# Tuning a nanobody against a glyoxalase-like protein

The target is a protein from Bacteroidota bacteria that contains a glyoxalase/bleomycin resistance-like N-terminal domain. Its binding site spans several strands, nearby loops and a short helical stretch, and the binder is a 120-residue nanobody. Every structure and binding outcome here is computed, and none is measured.

Target sequence: MNNIQFLALQPFIPSGSDFEKAKAFFTELGFTVNWSDGSYAGLEKDSCRFILQKYDQPQFAENLMLTIAVNDVAAFRDEVLARELPEKYGIRIGGIQSQPYGKEVNLIDPAGVCWHFVE

Starting nanobody: EVQLVESGGGLVQAGGSLRLSCAASGFSVSRNLMTWYRQAPGKEREWVAAIRSDGRLFYADSVKGRFTISRDNSKNTVYLQMNSLKPEDTAVYYCNVTPHGALEEEDQYWGQGTQVTVSS

Predicted starting complex, target first:
């Protein structure tokens, strides 16, 4: 596959019950909405891309496992709290955990998906 | 109810081997972070080996090449194979689960521990 380039990977991520609120939440995290049609939105920040899907299935969200490598989990957590995102969007964010693989902060998004931010 | 039950500890001569087991109930070992910790007398508890839900394995430097963590999903059990044991490996060994989606350290669960004693 020497001449074949994979240019992006974009998983579909459920929005939960309020698609527009979920989209606004990810914009506050620094994602750009590249396109949207009311049922889907293409989101991007740095090297991370996904498609937000208007889809509310708590069992699917609970089972989905995501990790984002970040340069500074403490600064990320501080920014989330400074922007009052838990209050604005009903998300939850934990404390900094020292894991065998690095420092980790977990965030439960509006759909119930757990995002592992790992330094 | 989440429960973790360790077994397989005992007395062994330096250079010997032991296999620890952690039988889990109330959750799936394949969907959560499973970690072996140890605590020697007068020392802080420290992690020694972990297996993440995606199957990745992690080892503390002090045990790399000597200890192997594994899991058997059909028995919902995690193992710690300990080879080339040294007196400094003497400790109570604890099985730990960090549930997927855990937000704080108090969301973790601990077993009762099993004593490993390595004689010279």
């Amino acid at each position: 596959m020497n001449n074949i380039q994979f240019l992006a990977l974009q998983p579909f991520i459920p929005s939960g019950s309020d698609f527009e609120k979920a989209k606004a939440f990810f914009t506050e995290l620094g994602f750009t909405v590249n396109w949207s049609d009311g049922s889907y939105a293409g989101l991007e920040k740095d090297s991370c891309r996904f498609i937000l899907q208007k889809y509310d299935q708590p069992q699917f969200a609970e089972n989905l496992m995501l990790t984002i490598a970040v340069n500074d989990v403490a600064a990320f957590r501080d920014e989330v709290l400074a922007r009052e995102l838990p209050e604005k969007y009903g998300i939850r964010i934990g404390g900094i955990q020292s894991q065998p693989y690095g420092k980790e902060v977990n965030l439960i998004d509006p759909a119930g998906v757990c995002w592992h931010f790992v330094e | 109810e989440v429960q973790l039950v360790e077994s397989g500890g005992g007395l062994v001569q330096a250079g010997g081997s032991l296999r620890l087991s952690c039988a889990a109930s109330g959750f799936s070992v394949s969907r959560n972070l499973m970690t072996w910790y140890r605590q020697a007398p007068g020392k802080e508890r420290e992690w020694v080996a972990a297996i993440r839900s995606d199957g990745r394995l992690f080892y503390a430097d002090s045990v790399k090449g000597r200890f192997t963590i594994s899991r058997d999903n059909s028995k919902n059990t995690v193992y710690l194979q300990m080879n080339s044991l040294k007196p400094e490996d003497t400790a109570v060994y604890y099985c730990n689960v960090t549930p997927h989606g855990a937000l704080e350290e108090e969301d973790q669960y601990w077993g009762q521990g099993t004593q490993v004693t390595v004689s010279s």

Numbering runs sequentially along each chain, without an antibody scheme. At the start, the nanobody's CDR1 loop reaches target Asn63 and Met65, while CDR2 and its neighbors gather around target Pro100 and Tyr101. CDR3 runs from target Met65 and His116 across to Gly94 and Gly95. Each step modifies the working design, the best so far, and is judged against it.

## Step 1: L103R

The L103R variant shows reduced predicted binding. In CDR3, Leu103 rests against target Arg92, Gly94, Asn106 and Ile108 and shares a backbone hydrogen bond with Gly95. With arginine, the model cannot place the nanobody reliably. A positive charge may be a poor match for a partly nonpolar patch that already holds an arginine.

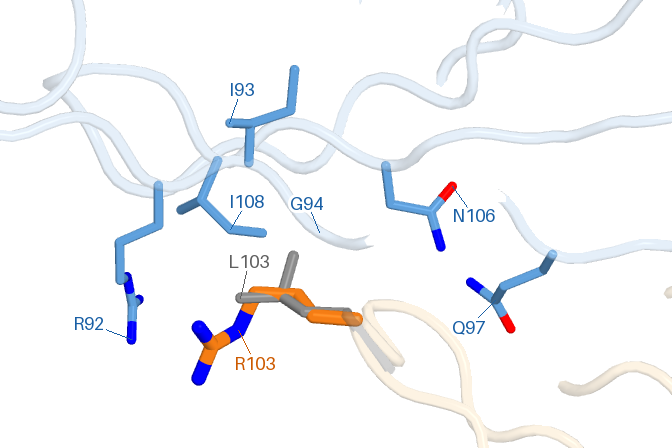
L103R near target Arg92, Gly94, Asn106 and Ile108, with the old side chain gray, the new one orange and target residues blue. In every panel, a dashed line is a polar contact in that particular model; the description keeps to bonds found in a majority of the models.

## Step 2: R52Y

Swap in R52Y and the nanobody ends up a far weaker predicted binder. Arg52 in CDR2 lies against target Tyr101, and the variant has no dependable binding mode. Arginine's flat, charged tip often pairs well with aromatic rings, an arrangement the stiffer tyrosine may not reproduce.

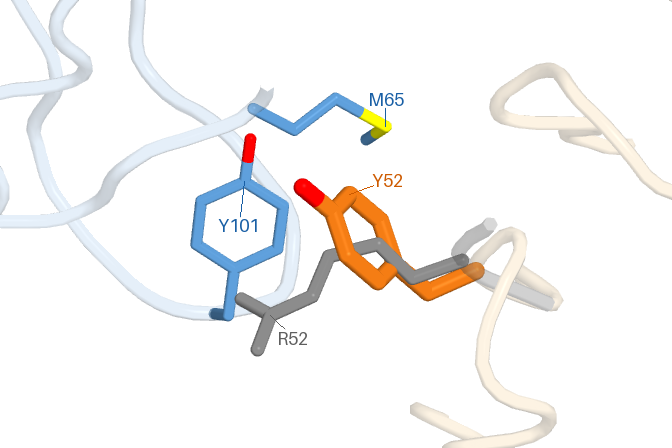
R52Y beside target Met65 and Tyr101.

## Step 3: T35N + L103F

For T35N + L103F, predicted binding is lower. Thr35 in CDR1 only grazes target Pro100, whereas Leu103 is well surrounded, and the new complex is too uncertain to read. A phenyl ring may fit the leucine's space badly, but either replacement could be responsible.

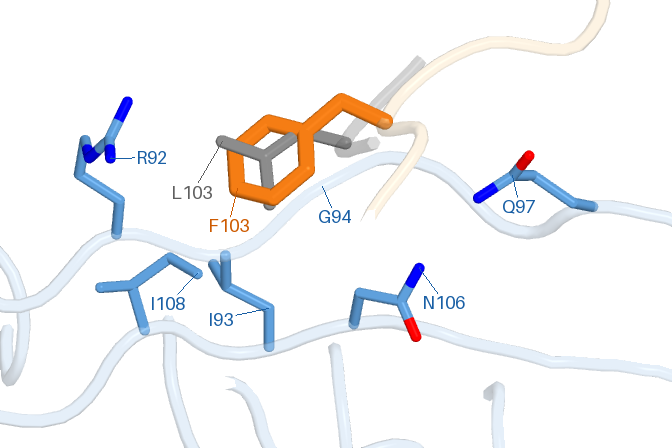
L103F among target Arg92, Gly94, Asn106 and Ile108.

## Step 4: R31M

Per the model, R31M probably impairs recognition of the target. Arg31 in CDR1 hydrogen-bonds to target Asn63 and leans on Met65. The variant's placement is unresolved, but methionine lacks arginine's hydrogen-bond donors, so losing that polar link is a plausible cost.

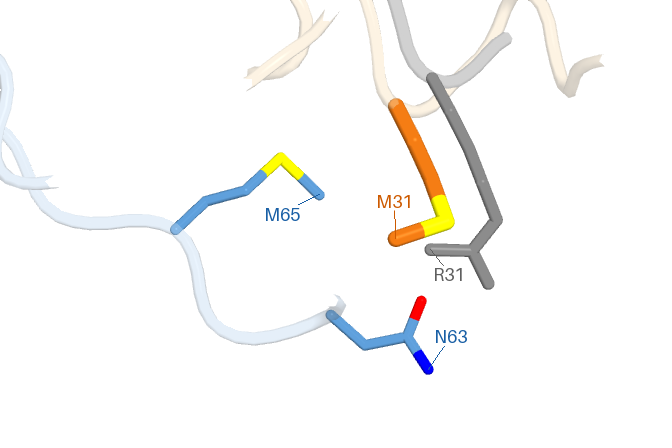
R31M next to target Asn63 and Met65.

## Step 5: H100V

H100V is evaluated for its effect on binding, and the computed call is strongly unfavorable. In CDR3, His100 touches target Met65 and His116, hydrogen-bonding to the latter and to the Leu64 backbone. No trustworthy complex emerges with valine, which probably lacks both the reach and the polar groups for this role.

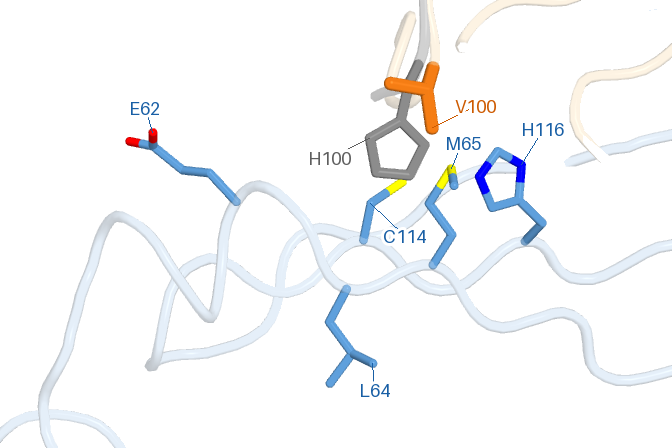
H100V with target Leu64, Met65, Cys114 and His116.

## Step 6: F58Y + L103Y

Predicted affinity after F58Y + L103Y: sharply reduced. Phe58 in CDR2 covers target Pro100 and Tyr101, while Leu103 meets the patch around target Ile108. Both replacements bring a hydroxyl to a nonpolar side-chain contact, but the model settles on no clear arrangement, and their effects cannot be separated. The starting sequence remains the working design.

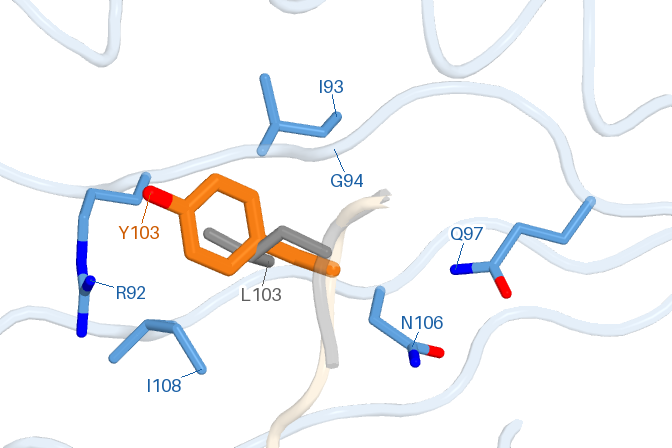
L103Y among target Arg92, Gly94, Asn106 and Ile108.

## Step 7: A50T + F58W

The A50T + F58W variant shows improved predicted binding. These CDR2 positions keep their partners: residue 50 meets target Pro100, and residue 58 meets Pro100 and Tyr101. The larger side chains may enclose this loop more snugly, with tryptophan offering the proline a broad aromatic face. Neither can be credited alone, and both enter the working design.

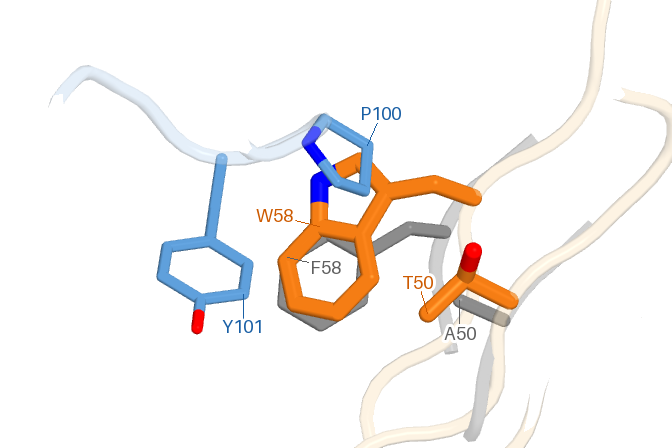
A50T and F58W around target Pro100 and Tyr101.

## Step 8: L103R

Swap L103R into the updated design and it ends up a much weaker predicted binder. This time the contacts are readable. Arg103 keeps the backbone bond to target Gly95 and picks up Ile93, but leaves Asn106 and Ile108 and brings its charge close to Arg92. Repulsion and lost packing are likely causes, consistent with step 1.

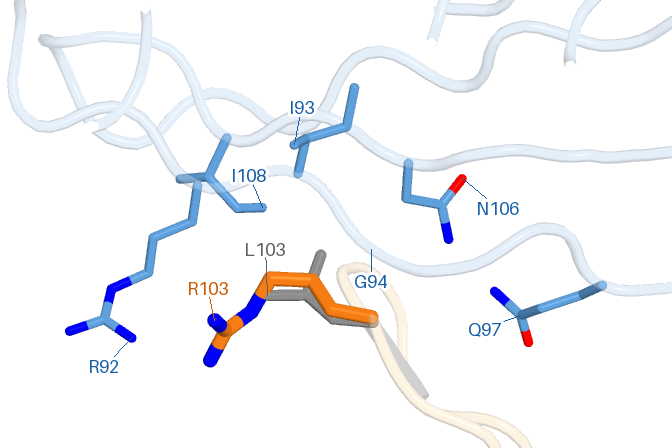
L103R near target Arg92, Ile93, Gly94 and Ile108.

## Step 9: W58G

For W58G, modelled binding is far lower. Glycine removes the entire side chain that covers target Pro100 and Tyr101, and the nanobody no longer docks convincingly. This suggests the ring is an important support, although added backbone flexibility could also hurt.

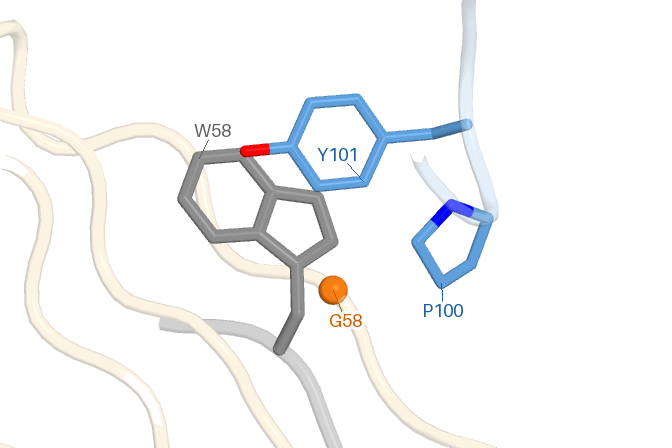
W58G beside target Pro100 and Tyr101.

## Step 10: H100W

Per the model, H100W probably enhances recognition. In the working design, His100 contacts target Met65, Cys114 and His116, with a hydrogen bond to His116. Trp100 stays against Met65 and His116, reaches Leu66, bonds to the Cys114 backbone and uses its own backbone to bond with His116.

The larger ring seems to suit this fairly hydrophobic surface, enough to outweigh a lost hydrogen bond between the nanobody's Ala102 backbone and target Gln97. H100W is carried forward.

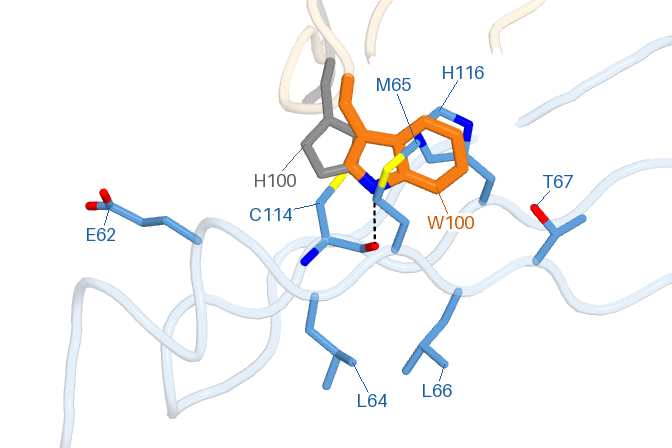
H100W with target Met65, Leu66, Cys114 and His116.

## Step 11: T50A + W100Y

The computed verdict on binding for T50A + W100Y is strongly unfavorable. Ala50 still touches target Pro100. Tyr100 lies against target Leu64, Met65, Cys114 and His116 and bonds to the Leu64 backbone, but gives up Leu66 and tryptophan's hydrogen bonds. That may be a poor trade, though shrinking residue 50 could contribute too.

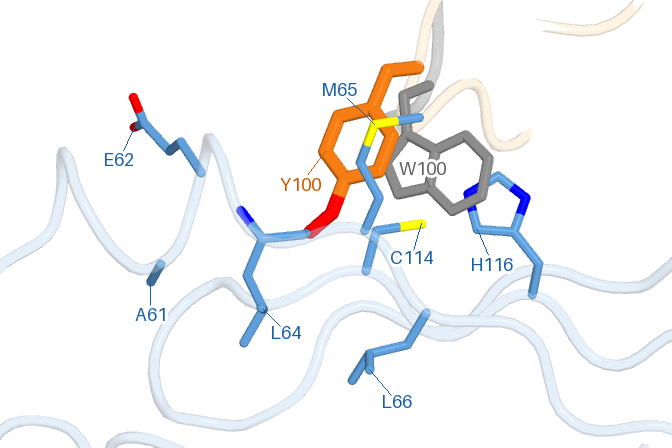
W100Y with target Leu64, Met65, Leu66, Cys114 and His116.

## Step 12: R52F + E104Q

Expected affinity after R52F + E104Q: greatly reduced. Beforehand, Arg52 meets target Tyr101, while Glu104 in CDR3 sits against target Gly94 and hydrogen-bonds to the Gly95 backbone. Both charges disappear, and the resulting geometry is uncertain. The result echoes the aromatic replacement in step 2, so it says little about E104Q alone.

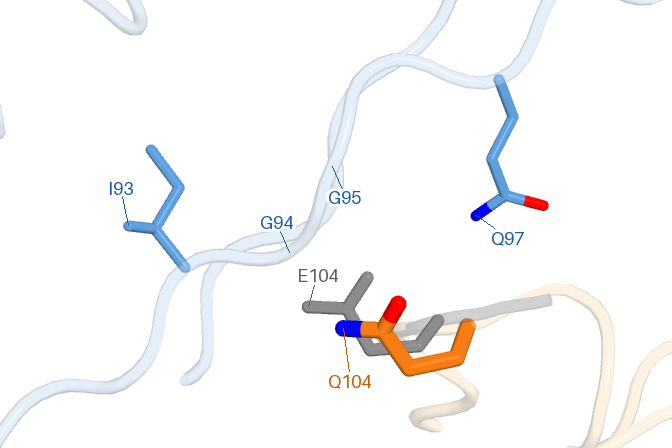
E104Q near target Gly94, Gly95 and Gln97.

## Step 13: W100S + G101S

The W100S + G101S variant shows greatly reduced predicted binding. Ser100 retains only the backbone bond to target His116, and Ser101, like the glycine before it, just brushes target Ile108 and Cys114. The nanobody's Ala102 regains its bond to target Gln97, without rescuing the result. Losing the large ring is the likeliest explanation, though this pair does not isolate it.

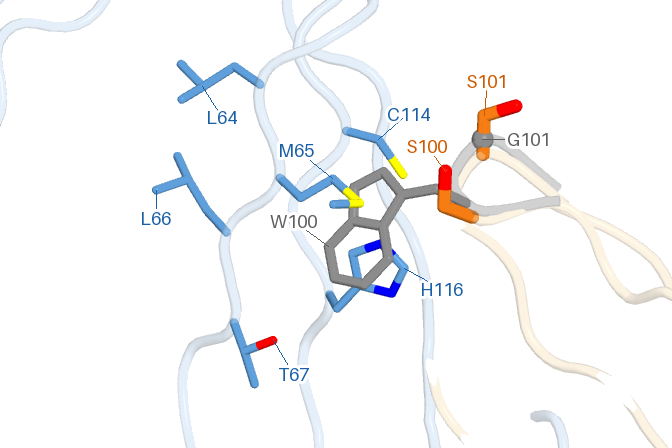
W100S and G101S with target Met65, Leu66, Cys114 and His116.

## Step 14: G101R

Swap in G101R and the nanobody ends up a stronger predicted binder. Where Gly101 in CDR3 makes hardly any contact, Arg101 extends to target Glu62 and hydrogen-bonds to the Gly112 backbone. Its length probably recruits surface that was out of reach. Positive charge near a glutamate may help as well, although no salt bridge is evident. G101R joins the working design.

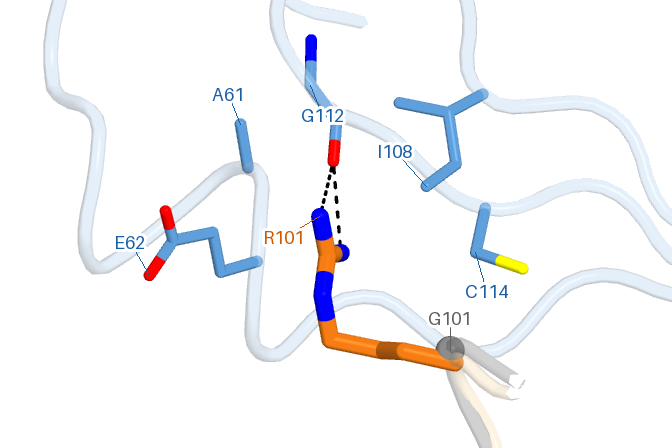
G101R with target Glu62, Ile108, Gly112 and Cys114.

## Step 15: R31Y

For R31Y, computed binding is lower. Arg31 now bonds to both the side chain and backbone of target Asn63 while resting on Met65. Tyr31 loses those bonds and only skims Met65. Together with R31M, this suggests that bulk cannot substitute for arginine's flexible, hydrogen-bonding tip.

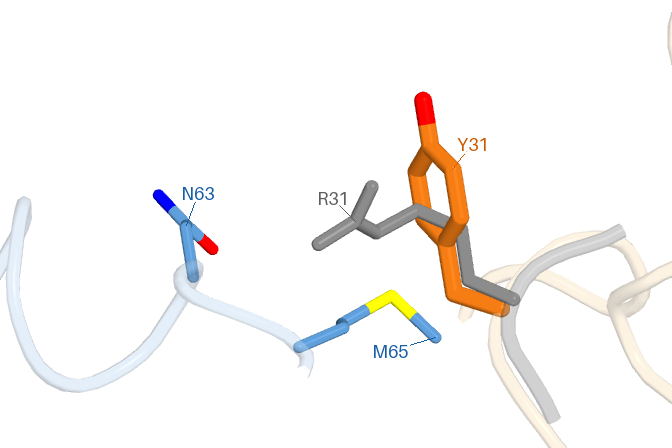
R31Y next to target Asn63 and Met65.

## Step 16: T50I

Per the model, T50I probably weakens recognition. Threonine and isoleucine both sit against target Pro100, so the contacts do not explain the difference. Space may be tight, or threonine's hydroxyl may be useful.

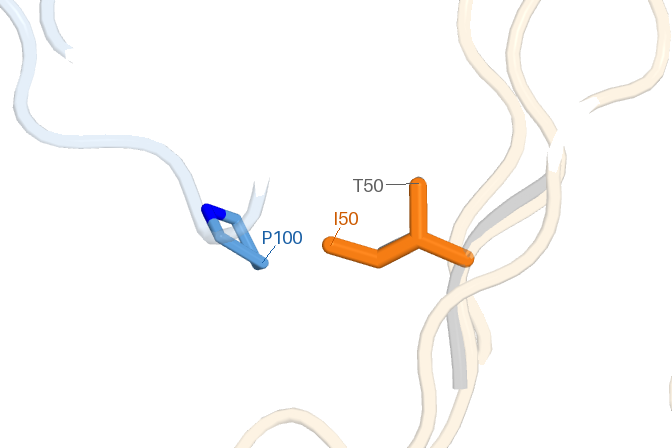
T50I against target Pro100.

## Step 17: T98Q

T98Q is assessed for its effect on binding, and the predicted call is roughly neutral. Thr98 in CDR3 has no consistent target contact, whereas Gln98 hydrogen-bonds to target Gln97 and Gln99. Those bonds may only repay the cost of displacing water and ordering a flexible side chain. The working design keeps threonine.

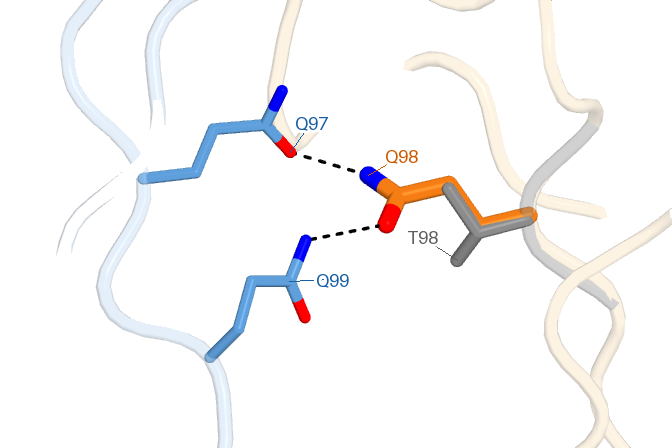
T98Q near target Gln97 and Gln99.

## The final design

The best design is the one from step 14, carrying A50T + F58W + H100W + G101R. It is predicted to bind far better than the start, and its interface is modelled with confidence.

Final nanobody: EVQLVESGGGLVQAGGSLRLSCAASGFSVSRNLMTWYRQAPGKEREWVATIRSDGRLWYADSVKGRFTISRDNSKNTVYLQMNSLKPEDTAVYYCNVTPWRALEEEDQYWGQGTQVTVSS

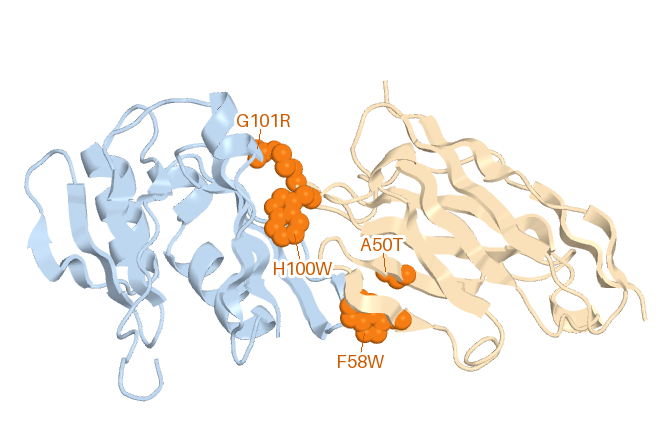
The final complex, with the target pale blue, the nanobody pale orange and side chains that differ from the start as orange spheres.

## What this target wants

The predictions favor broad aromatic side chains at two places. The binder's Trp58 covers target Pro100 and Tyr101, supported by framework Trp47, a compact Thr50 and Arg52. Its Trp100 covers target Met65, Leu66, Cys114 and His116. Long hydrogen-bond donors are favored nearby, with Arg31 reaching target Asn63 and Arg101 reaching the target's Gly112 backbone beside Glu62.

Further along CDR3, the favored design keeps an aliphatic Leu103 against target Asn106 and Ile108. The Ala102 backbone bonds to target Asn106, while Leu103 and Glu104 both bond to target Gly95.

The predictions argue against positive charge at binder position 103 beside target Arg92, small residues at 58 or 100, isoleucine at 50, and trading the arginines at 31 or 52 for the uncharged side chains tried here. Aromatics at 103 also fare poorly, though only tested alongside other replacements. As position 98 shows, extra hydrogen bonds do not by themselves guarantee better predicted binding.